Researcher: The target is a response regulator from the Bacteroidota/Chlorobiota group.

Target sequence: MNYEKKILLVDDDIDILEQNRILFESEGFEVAIAETSNDGYEKFLEFKPACAVIDLMMEEYDSGFVLAHKIKKHPMGKKIPVYIVTAVASQTGMQFESMTPEEQEWINADDVLNKPVVLEEIISRISDFYEKQTS

Starting minibinder sequence: SREERLRKIGEELVERVEKLLKEYSGITKDELDEILDKVLYRLRKSRSLFFEYYSRIVRLVKEYVDDEEFIEDVELKLVRDAAKVFFESLQ

Predicted complex (target, then binder):
């Protein structure tokens, strides 16, 4: 029963979290927020979201990658889309899609997206993910 | 060439892991960590070769080792080491 409009947002910037929470709530989502990787994982277990959006760089340079790994290792997490968001790709112009299969596998995310979060883009990607699961 | 030299280093490290895994006592976490640290140190400037050889070693270990805690520690080490190489390659 994980096709509900439930989203977990993890970012160390509380102002960004509140702004994004309001946007997603306006589209009918129930939203949980977390400010750290550890709190994010606890919220994932409690809230059982249908999607997670994780800031890449939080308390440690690798916090977003570690959180995504932990979520995707969990049986519930394997079944939901997990997106990492970052300012890094837009600043460098580097495309994450050009990575080798080996490089993509360690990231343990369904996509890596540029900040700022675009509501319509995320909603579209969630819909696409769950449509593929019914195949 | 530089690529050939780096591939030779990678193959030697894979062979070390294979040898230790096939010994009666198997590979220890300390031995594996030392080898993986050498993959990081020697191959970090060639992102594609780093990922190729690191992944081969982790897959090989997962074929021989049944200990879930050992495997989780190895997988987490991969994520952390890979993040270092990934961010370095963006500079």
């Amino acid at each position: 029963m994980n096709y509900e409009k439930k989203i977990l947002l993890v970012d160390d910037d509380i102002d960004i979290l509140e702004q994004n929470r309001i946007l997603f709530e306006s589209e009918g989502f129930e939203v949980a927020i977390a400010e750290t990787s550890n709190d994010g994982y606890e919220k994932f277990l409690e809230f059982k979201p249908a999607c997670a959006v994780i800031d890449l760089m939080m308390e440690e340079y690798d916090s977003g990658f570690v959180l995504a790994h932990k979520i995707k290792k969990h049986p519930m997490g394997k079944k939901i889309p997990v997106y990492i968001v970052t300012a890094v790709a837009s600043q460098t112009g580097m495309q994450f899609e050009s990575m080798t299969p080996e490089e993509q596998e360690w990231i343990n995310a369904d996509d890596v997206l540029n900040k700022p979060v675009v509501l319509e883009e995320i909603i579209s990607r969630i819909s696409d993910f769950y449509e593929k699961q019914t195949s | 060439s530089r690529e050939e030299r780096l591939r030779k280093i990678g193959e030697e490290l894979v062979e070390r892991v294979e040898k230790l895994l096939k010994e009666y006592s198997g590979i220890t976490k300390d031995e594996l960590d030392e080898i993986l640290d050498k993959v990081l140190y020697r191959l970090r400037k060639s992102r594609s070769l780093f990922f190729e050889y690191y992944s081969r070693i982790v897959r090989l270990v997962k074929e021989y080792v049944d200990d879930e805690e050992f495997i989780e520690d190895v997988e987490l080490k991969l994520v952390r080491d890979a993040a270092k190489v990934f961010f370095e390659s963006l500079q």

Modeller: All structures and effects on binding here are computed, and none is measured in an experiment.

Researcher: The first design changes the binder's alanine 82 to leucine, lysine 84 to tyrosine and leucine 90 to phenylalanine, all in helix 4. The original residues touch the target's Trp106, Tyr61, and Val88 and Met94, respectively. What happens?

Modeller: Predicted binding is weaker. Leu82 moves to the target's Ile107, Tyr84 stays on Tyr61, and Phe90 meets Thr92, Gly93 and Met94. The binder also loses packing on Trp106 and Phe65. The added bulk may unseat the helix, but no single mutation can be blamed.

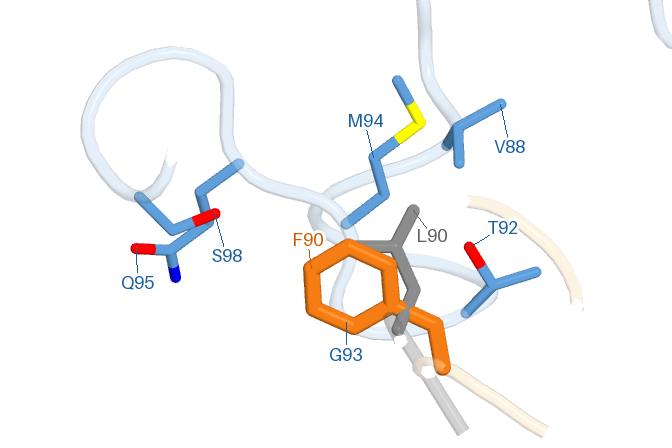
Leucine 90 to phenylalanine near the target's Val88, Thr92 and Met94, with the old side chain gray, the new one orange and target residues blue. Dashes in these pictures mark polar contacts in a single prediction; a bond that most other predictions lack is treated as absent in the text.

Researcher: Back on the starting binder, Phe87 lies against the target's Leu56, Met57, Tyr61 and Phe65. What about phenylalanine 87 to leucine?

Modeller: Predicted affinity is essentially unchanged, so the starting design stays. Leu87 reaches only Tyr61, and the contacts don't explain why that costs so little.

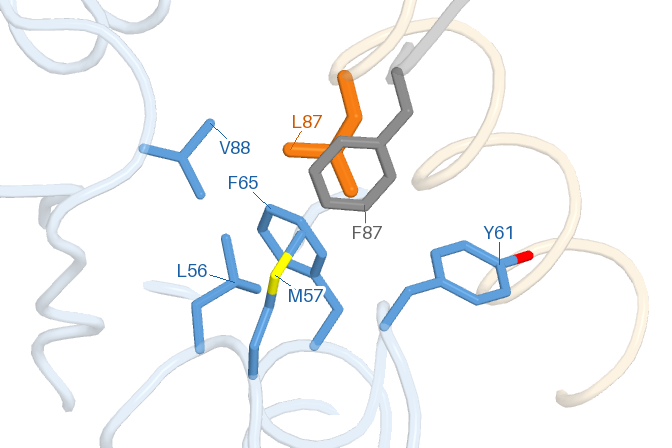
Phenylalanine 87 to leucine beside the target's Leu56, Met57, Tyr61 and Phe65.

Researcher: Next come serine 48 to asparagine, phenylalanine 51 to tyrosine and arginine 80 to tyrosine. Ser48 has no stable contact, and Phe51 touches the target's Glu103 and Trp106. Arg80 forms a salt bridge with the target's Asp62, hydrogen-bonds to Tyr61 and touches Val66.

Modeller: This combination is predicted to destabilize the complex. Asn48 makes no lasting contact and Tyr51 adds the target's Glu102. Tyr80 still touches Asp62 and Val66, but without the salt bridge or hydrogen bond. Losing that charge pair is a plausible cause, though it isn't isolated.

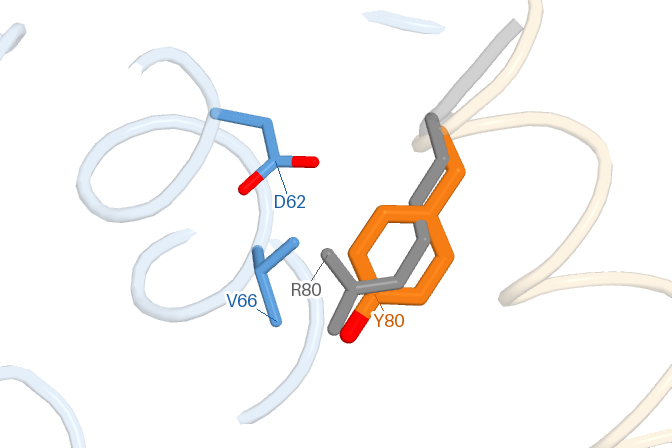
Arginine 80 to tyrosine with the target's Asp62 and Val66.

Researcher: And leucine 90 to histidine alone, where the binder meets the target's Val88 and Met94?

Modeller: It underperforms the starting design in silico. His90 keeps Met94 but trades Val88 for Thr92, and the binder's Arg80 and Ala83 lose contacts with the target's Tyr61. A polar ring probably suits this greasy spot less than leucine does.

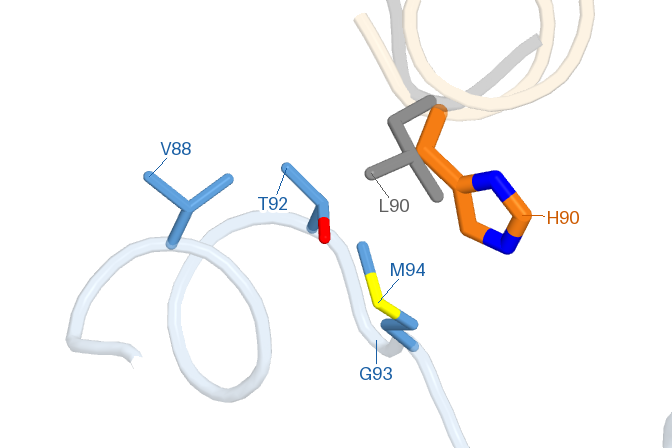
Leucine 90 to histidine near the target's Val88, Thr92 and Met94.

Researcher: The binder's Glu75 forms a salt bridge with the target's Lys73. How does glutamate 75 to tryptophan fare?

Modeller: Predicted affinity falls. Trp75 rests against the target's His69 and Glu105, and the binder's Leu76 leaves Val66. The new packing apparently cannot replace the charge pair.

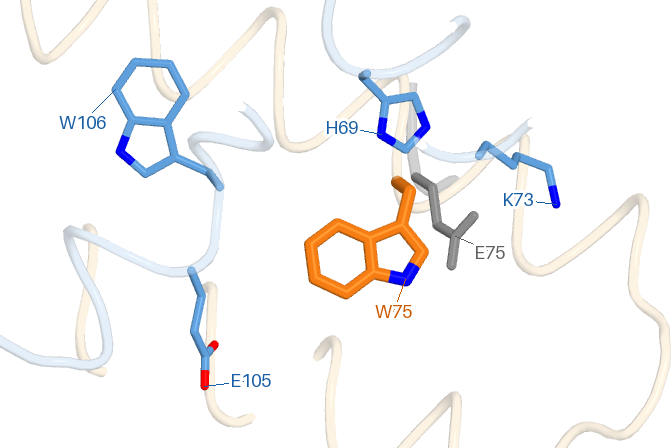
Glutamate 75 to tryptophan among the target's His69, Lys73 and Glu105.

Researcher: Take glutamate 75 to valine, arginine 80 to tyrosine and phenylalanine 86 to methionine together. The first two pair with the target's Lys73 and Asp62, while Phe86 sits on its Phe65, Met99 and Trp106.

Modeller: Predicted binding is far weaker, and the binder can't be placed reliably enough to read contacts. Giving up both charges and an aromatic ring at once may leave too little to hold helix 4.

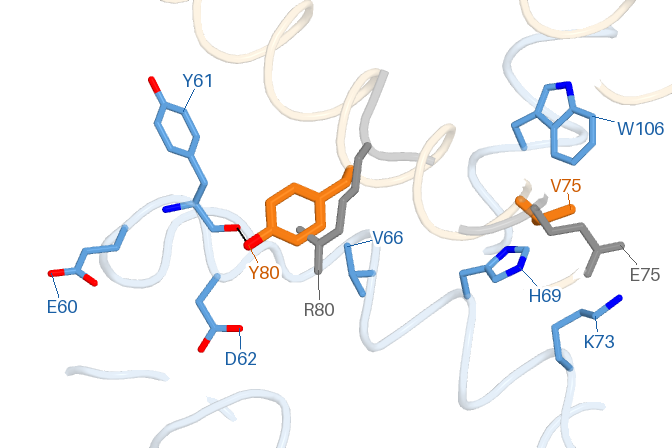
Arginine 80 to tyrosine and glutamate 75 to valine, with the target's Asp62, Val66 and Lys73.

Researcher: What does leucine 90 to aspartate do at the target's Val88 and Met94?

Modeller: The mutation is predicted to destabilize the complex. Asp90 loses both and touches only Thr92. As with histidine, the likely problem is a polar group on a nonpolar surface.

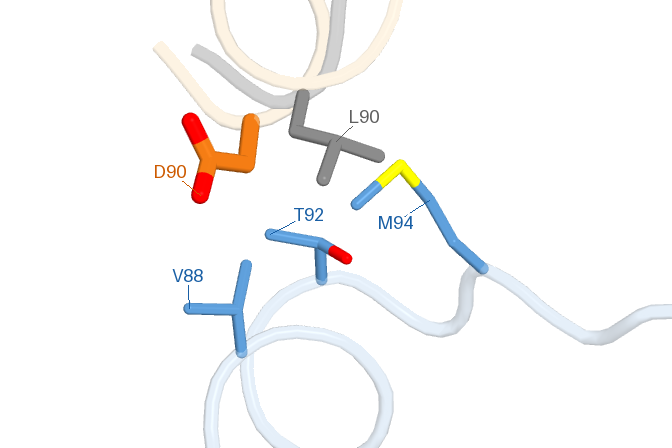
Leucine 90 to aspartate near the target's Val88, Thr92 and Met94.

Researcher: Consider aspartate 30 to glutamate, glutamate 69 to aspartate and glutamate 72 to aspartate. Of these binder residues, only Glu72 reaches the target, grazing His69 and Lys73.

Modeller: The design performs about the same in silico, so the starting sequence remains the best design so far. Asp72 gains a salt bridge with Lys73, while the other two stay clear. All keep their charge, which probably limits the effect.

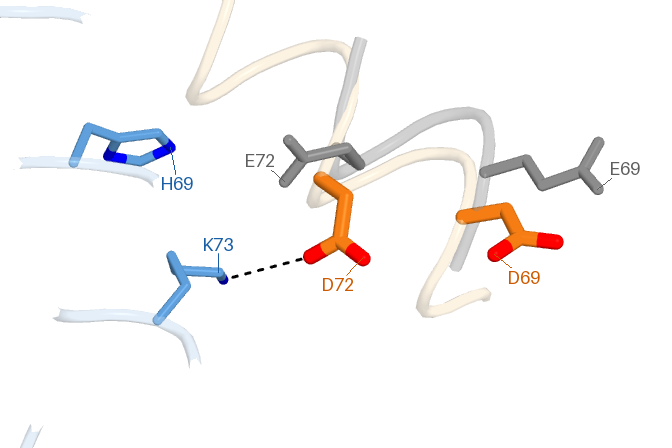
Glutamate 72 to aspartate and glutamate 69 to aspartate, with the target's His69 and Lys73.

Researcher: What about phenylalanine 87 to tryptophan, against the target's Leu56, Met57, Tyr61 and Phe65?

Modeller: Predicted binding is stronger, and this becomes the best design so far. Trp87 keeps the first three, exchanges Phe65 for Val88, and hydrogen-bonds to the backbone of Tyr61. Its ring NH is a donor that phenylalanine and leucine both lack, which may explain the gain.

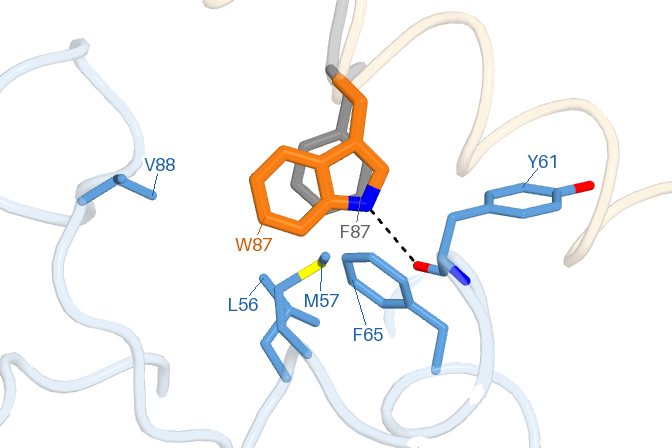
Phenylalanine 87 to tryptophan among the target's Leu56, Met57, Tyr61 and Val88.

Researcher: With Trp87 in place, we have arginine 80 to histidine, alanine 83 to serine and phenylalanine 86 to tyrosine. Arg80 pairs with the target's Asp62, Ala83 touches Tyr61, Asp62 and Phe65, and Phe86 now meets Phe65, Met94 and Trp106.

Modeller: Predicted affinity drops. His80 has a hydrogen bond to Asp62 in place of the salt bridge, Ser83 keeps the same neighbours, and Tyr86 swaps Met94 for Met99. The lost charge or either new hydroxyl could be responsible.

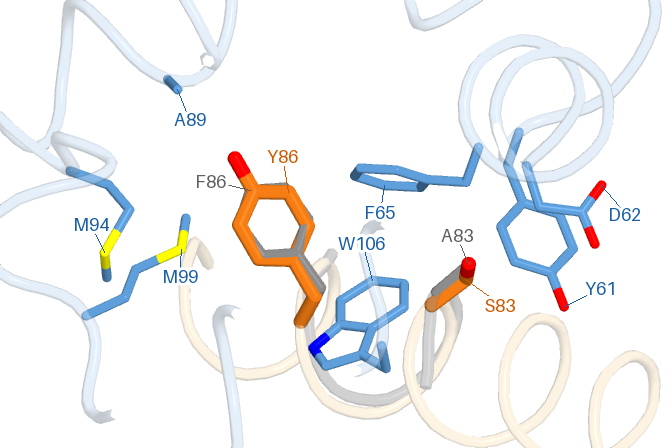
Phenylalanine 86 to tyrosine and alanine 83 to serine, with the target's Tyr61, Phe65 and Trp106.

Researcher: And phenylalanine 86 to tyrosine by itself, at that patch of the target's Phe65, Met94 and Trp106?

Modeller: That also underperforms in silico. Here Tyr86 holds no consistent contact, although it did in the previous design. The hydroxyl may be costly to bury among nonpolar side chains, even when the ring fits.

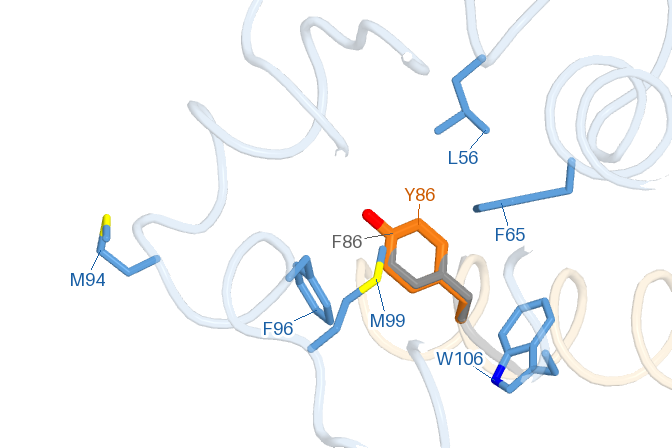
Phenylalanine 86 to tyrosine beside the target's Phe65, Met94 and Trp106.

Researcher: The binder's Leu78, also in helix 4, leans on the target's Trp106. What comes of leucine 78 to tyrosine?

Modeller: It is predicted to stabilize the complex, so Tyr78 joins Trp87 in the best design so far. Tyr78 still touches Trp106, and the binder's Phe51 picks up the target's Glu102. A flat aromatic ring may cover the tryptophan better than branched leucine.

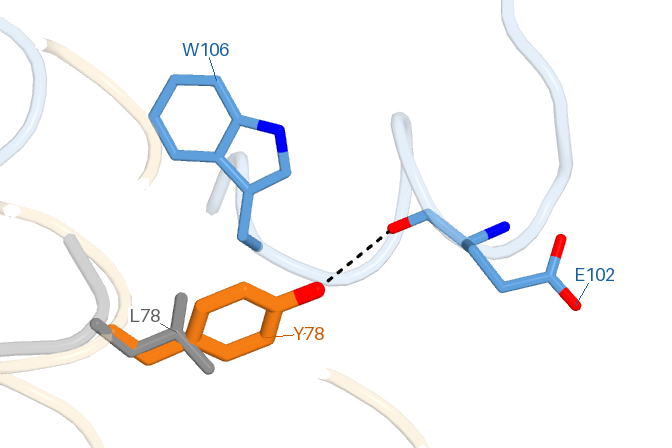
Leucine 78 to tyrosine with the target's Glu102 and Trp106.

Researcher: Now take tyrosine 78 to phenylalanine, alanine 82 to lysine and phenylalanine 86 to methionine. All three currently touch the target's Trp106, and Phe86 also meets Phe65 and Phe96.

Modeller: Predicted affinity falls sharply, and no dependable binding arrangement emerges. A long, charged lysine might crowd Trp106, and methionine removes a ring beside it, but their effects can't be separated.

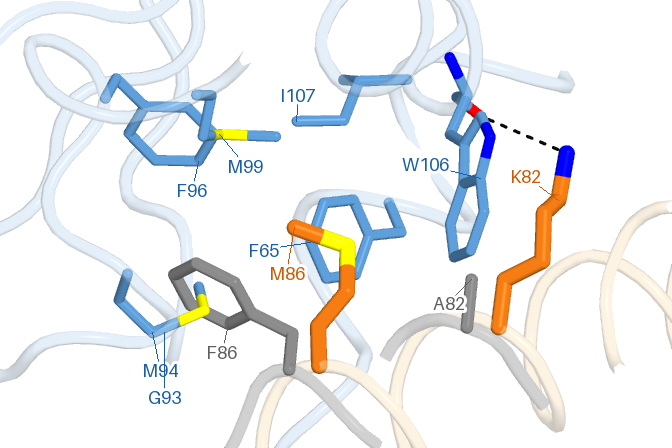
Phenylalanine 86 to methionine and alanine 82 to lysine near the target's Phe65, Phe96 and Trp106.

Researcher: In helix 3, the binder's Phe51 contacts the target's Glu102, Glu103 and Trp106. How about phenylalanine 51 to threonine?

Modeller: Predicted binding hardly changes, and Phe51 stays. Thr51 keeps both glutamates but loses Trp106, suggesting that this contact matters little while helix 4 covers the tryptophan.

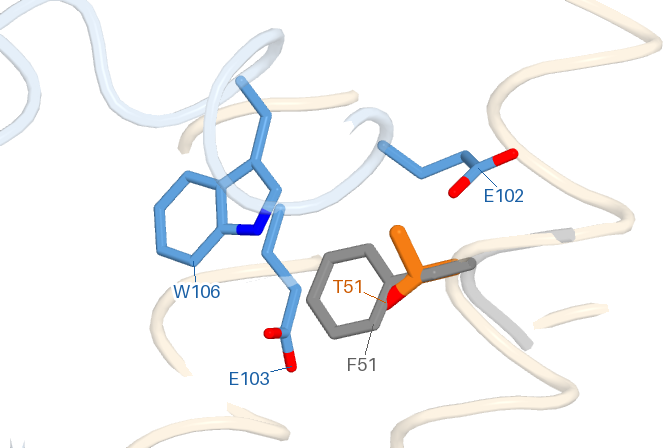
Phenylalanine 51 to threonine beside the target's Glu102, Glu103 and Trp106.

Researcher: Another design combines tyrosine 24 to arginine, arginine 59 to lysine and alanine 82 to glycine. Tyr24 is in a binder loop with no regular target contact, Arg59 forms a salt bridge with the target's Glu105, and Ala82 touches its Trp106.

Modeller: It outperforms the best design so far in silico, and all three mutations carry forward. Arg24 remains clear of the target, Lys59 keeps the salt bridge, and Gly82 only grazes Trp106. The binder's Tyr78 gains a hydrogen bond to Trp106, Glu72 pairs with Lys73, and Glu75 reaches His69, although Phe51 leaves Glu102 and Trp87 leaves Val88. Glycine may let the helix settle closer, but no mutation can be credited individually.

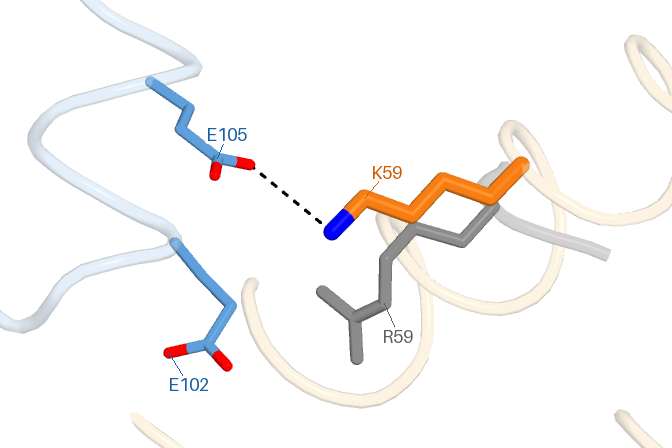
Arginine 59 to lysine with the target's Glu102 and Glu105.

Researcher: The binder's Leu76 rests on the target's Val66. What does leucine 76 to tyrosine do?

Modeller: Predicted affinity holds level, so leucine is retained. Tyr76 touches the same valine, and its larger ring seems to find nothing extra.

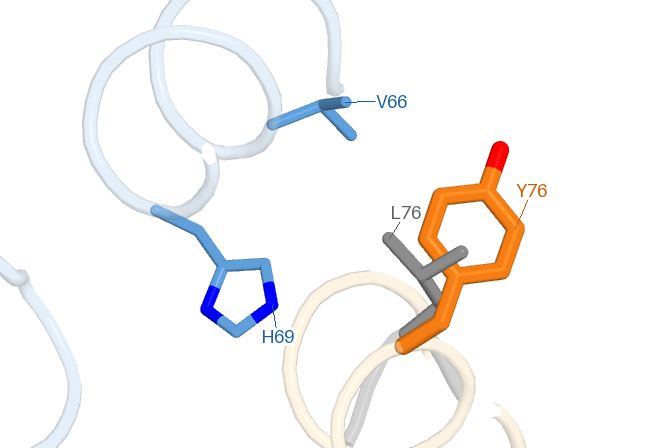
Leucine 76 to tyrosine near the target's Val66 and His69.

Researcher: And glutamate 72 to arginine, given that the binder's Glu72 now pairs with the target's Lys73?

Modeller: The predicted stability of the complex is about the same, and Glu72 is kept. Arg72 has no persistent contact, and the binder's Lys62 comes near the like-charged Lys73. The lost salt bridge seems dispensable, perhaps because the binder's Glu75 still pairs with that lysine.

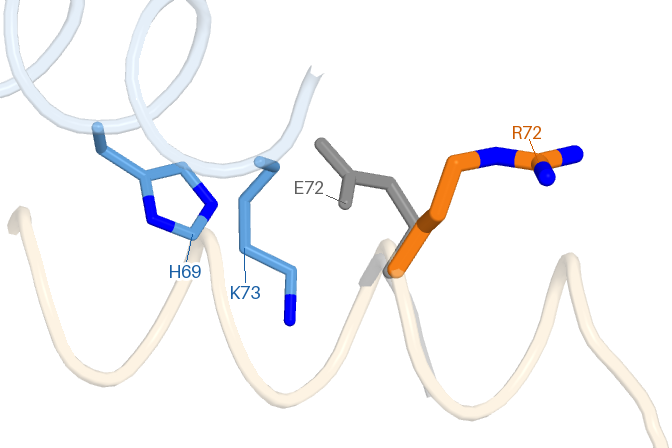
Glutamate 72 to arginine near the target's His69 and Lys73.

Researcher: Then there is glutamate 75 to asparagine, phenylalanine 86 to histidine and tryptophan 87 to phenylalanine. On the target, Glu75 meets His69 and Lys73, and Phe86 meets Phe65, Met94, Met99 and Trp106. Trp87 covers Leu56, Met57, Tyr61 and Phe65, with its backbone hydrogen bond to Tyr61.

Modeller: Predicted binding is much weaker. Asn75 keeps only His69, His86 loses both methionines, and Phe87 keeps the packing without the hydrogen bond. The binder's Glu72 also loses its salt bridge, and Arg80 its hydrogen bond. These losses probably add up.

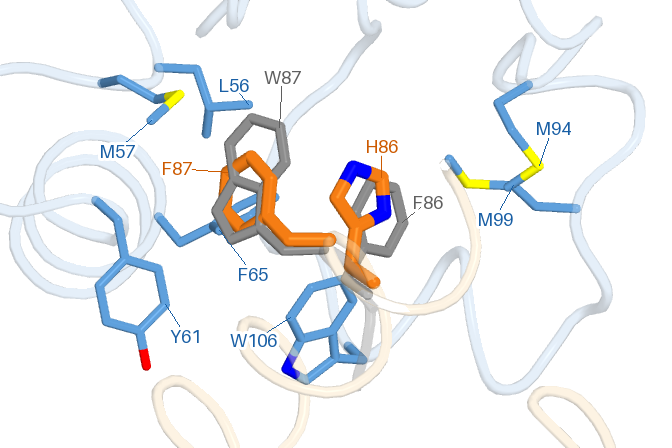
Tryptophan 87 to phenylalanine and phenylalanine 86 to histidine, with the target's Tyr61, Phe65, Met94 and Met99.

Researcher: What about glutamate 75 to isoleucine alone, where the binder touches the target's His69 and pairs with Lys73?

Modeller: Predicted affinity declines, so Glu75 stays. Ile75 keeps His69 but cannot form the salt bridge. Tryptophan had the same drawback, so the negative charge appears to be what counts.

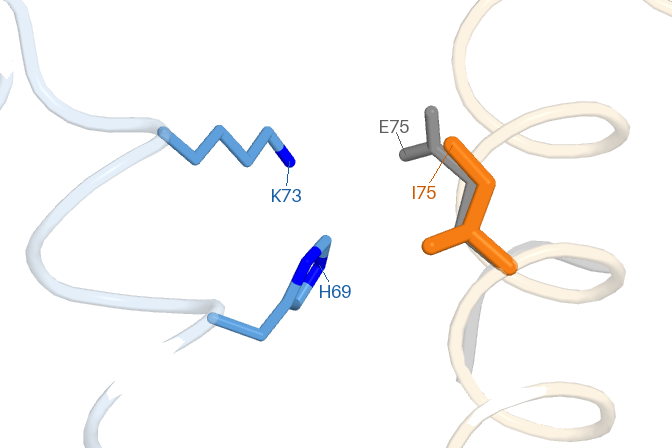
Glutamate 75 to isoleucine beside the target's His69 and Lys73.

Researcher: Which design is best overall?

Modeller: The one carrying phenylalanine 87 to tryptophan, leucine 78 to tyrosine, tyrosine 24 to arginine, arginine 59 to lysine and alanine 82 to glycine. Its predicted binding is far stronger than the starting design's, and its interface is modelled with confidence.

Final sequence: SREERLRKIGEELVERVEKLLKERSGITKDELDEILDKVLYRLRKSRSLFFEYYSRIVKLVKEYVDDEEFIEDVELKYVRDGAKVFWESLQ

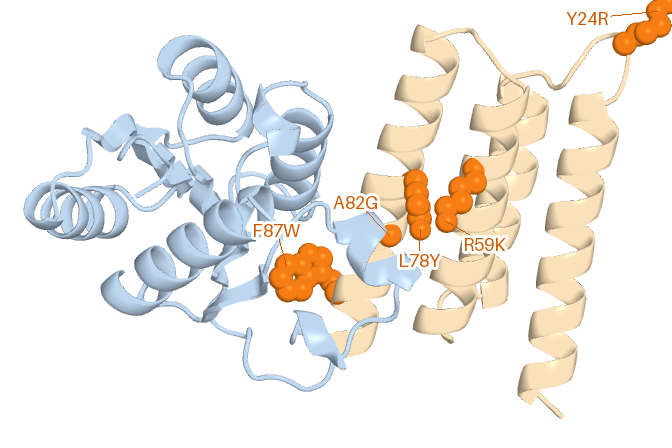
The final complex, with the target pale blue, the binder pale orange and side chains that differ from the start as orange spheres.

Researcher: So what does this target want from a binder?

Modeller: The predictions favor a helix that lays hydrophobic side chains across the target's Tyr61, Phe65, Met94 and Trp106. On the binder, that means tryptophan at 87 to pack and hydrogen-bond with Tyr61, phenylalanine at 86 among the rings and methionines, tyrosine at 78 against Trp106, and leucine at 90 on Met94. Val79 and Ala83 fill in against Phe65. A small residue seems to suit position 82, though it only changes alongside other mutations.

Charge pairs flank this core. The clearest preference is for the binder's Glu75 opposite the target's Lys73. Arg80 opposite Asp62 also looks worth keeping, on evidence from combined mutations only. The binder's Arg47 and Lys59 pair with the target's Glu103 and Glu105, but their value isn't isolated. Binder positions 51, 72 and 76 tolerate the single mutations tried.

The predictions argue against polar side chains at 90, an added hydroxyl at 86, and trading the charge at 75 for hydrophobic bulk.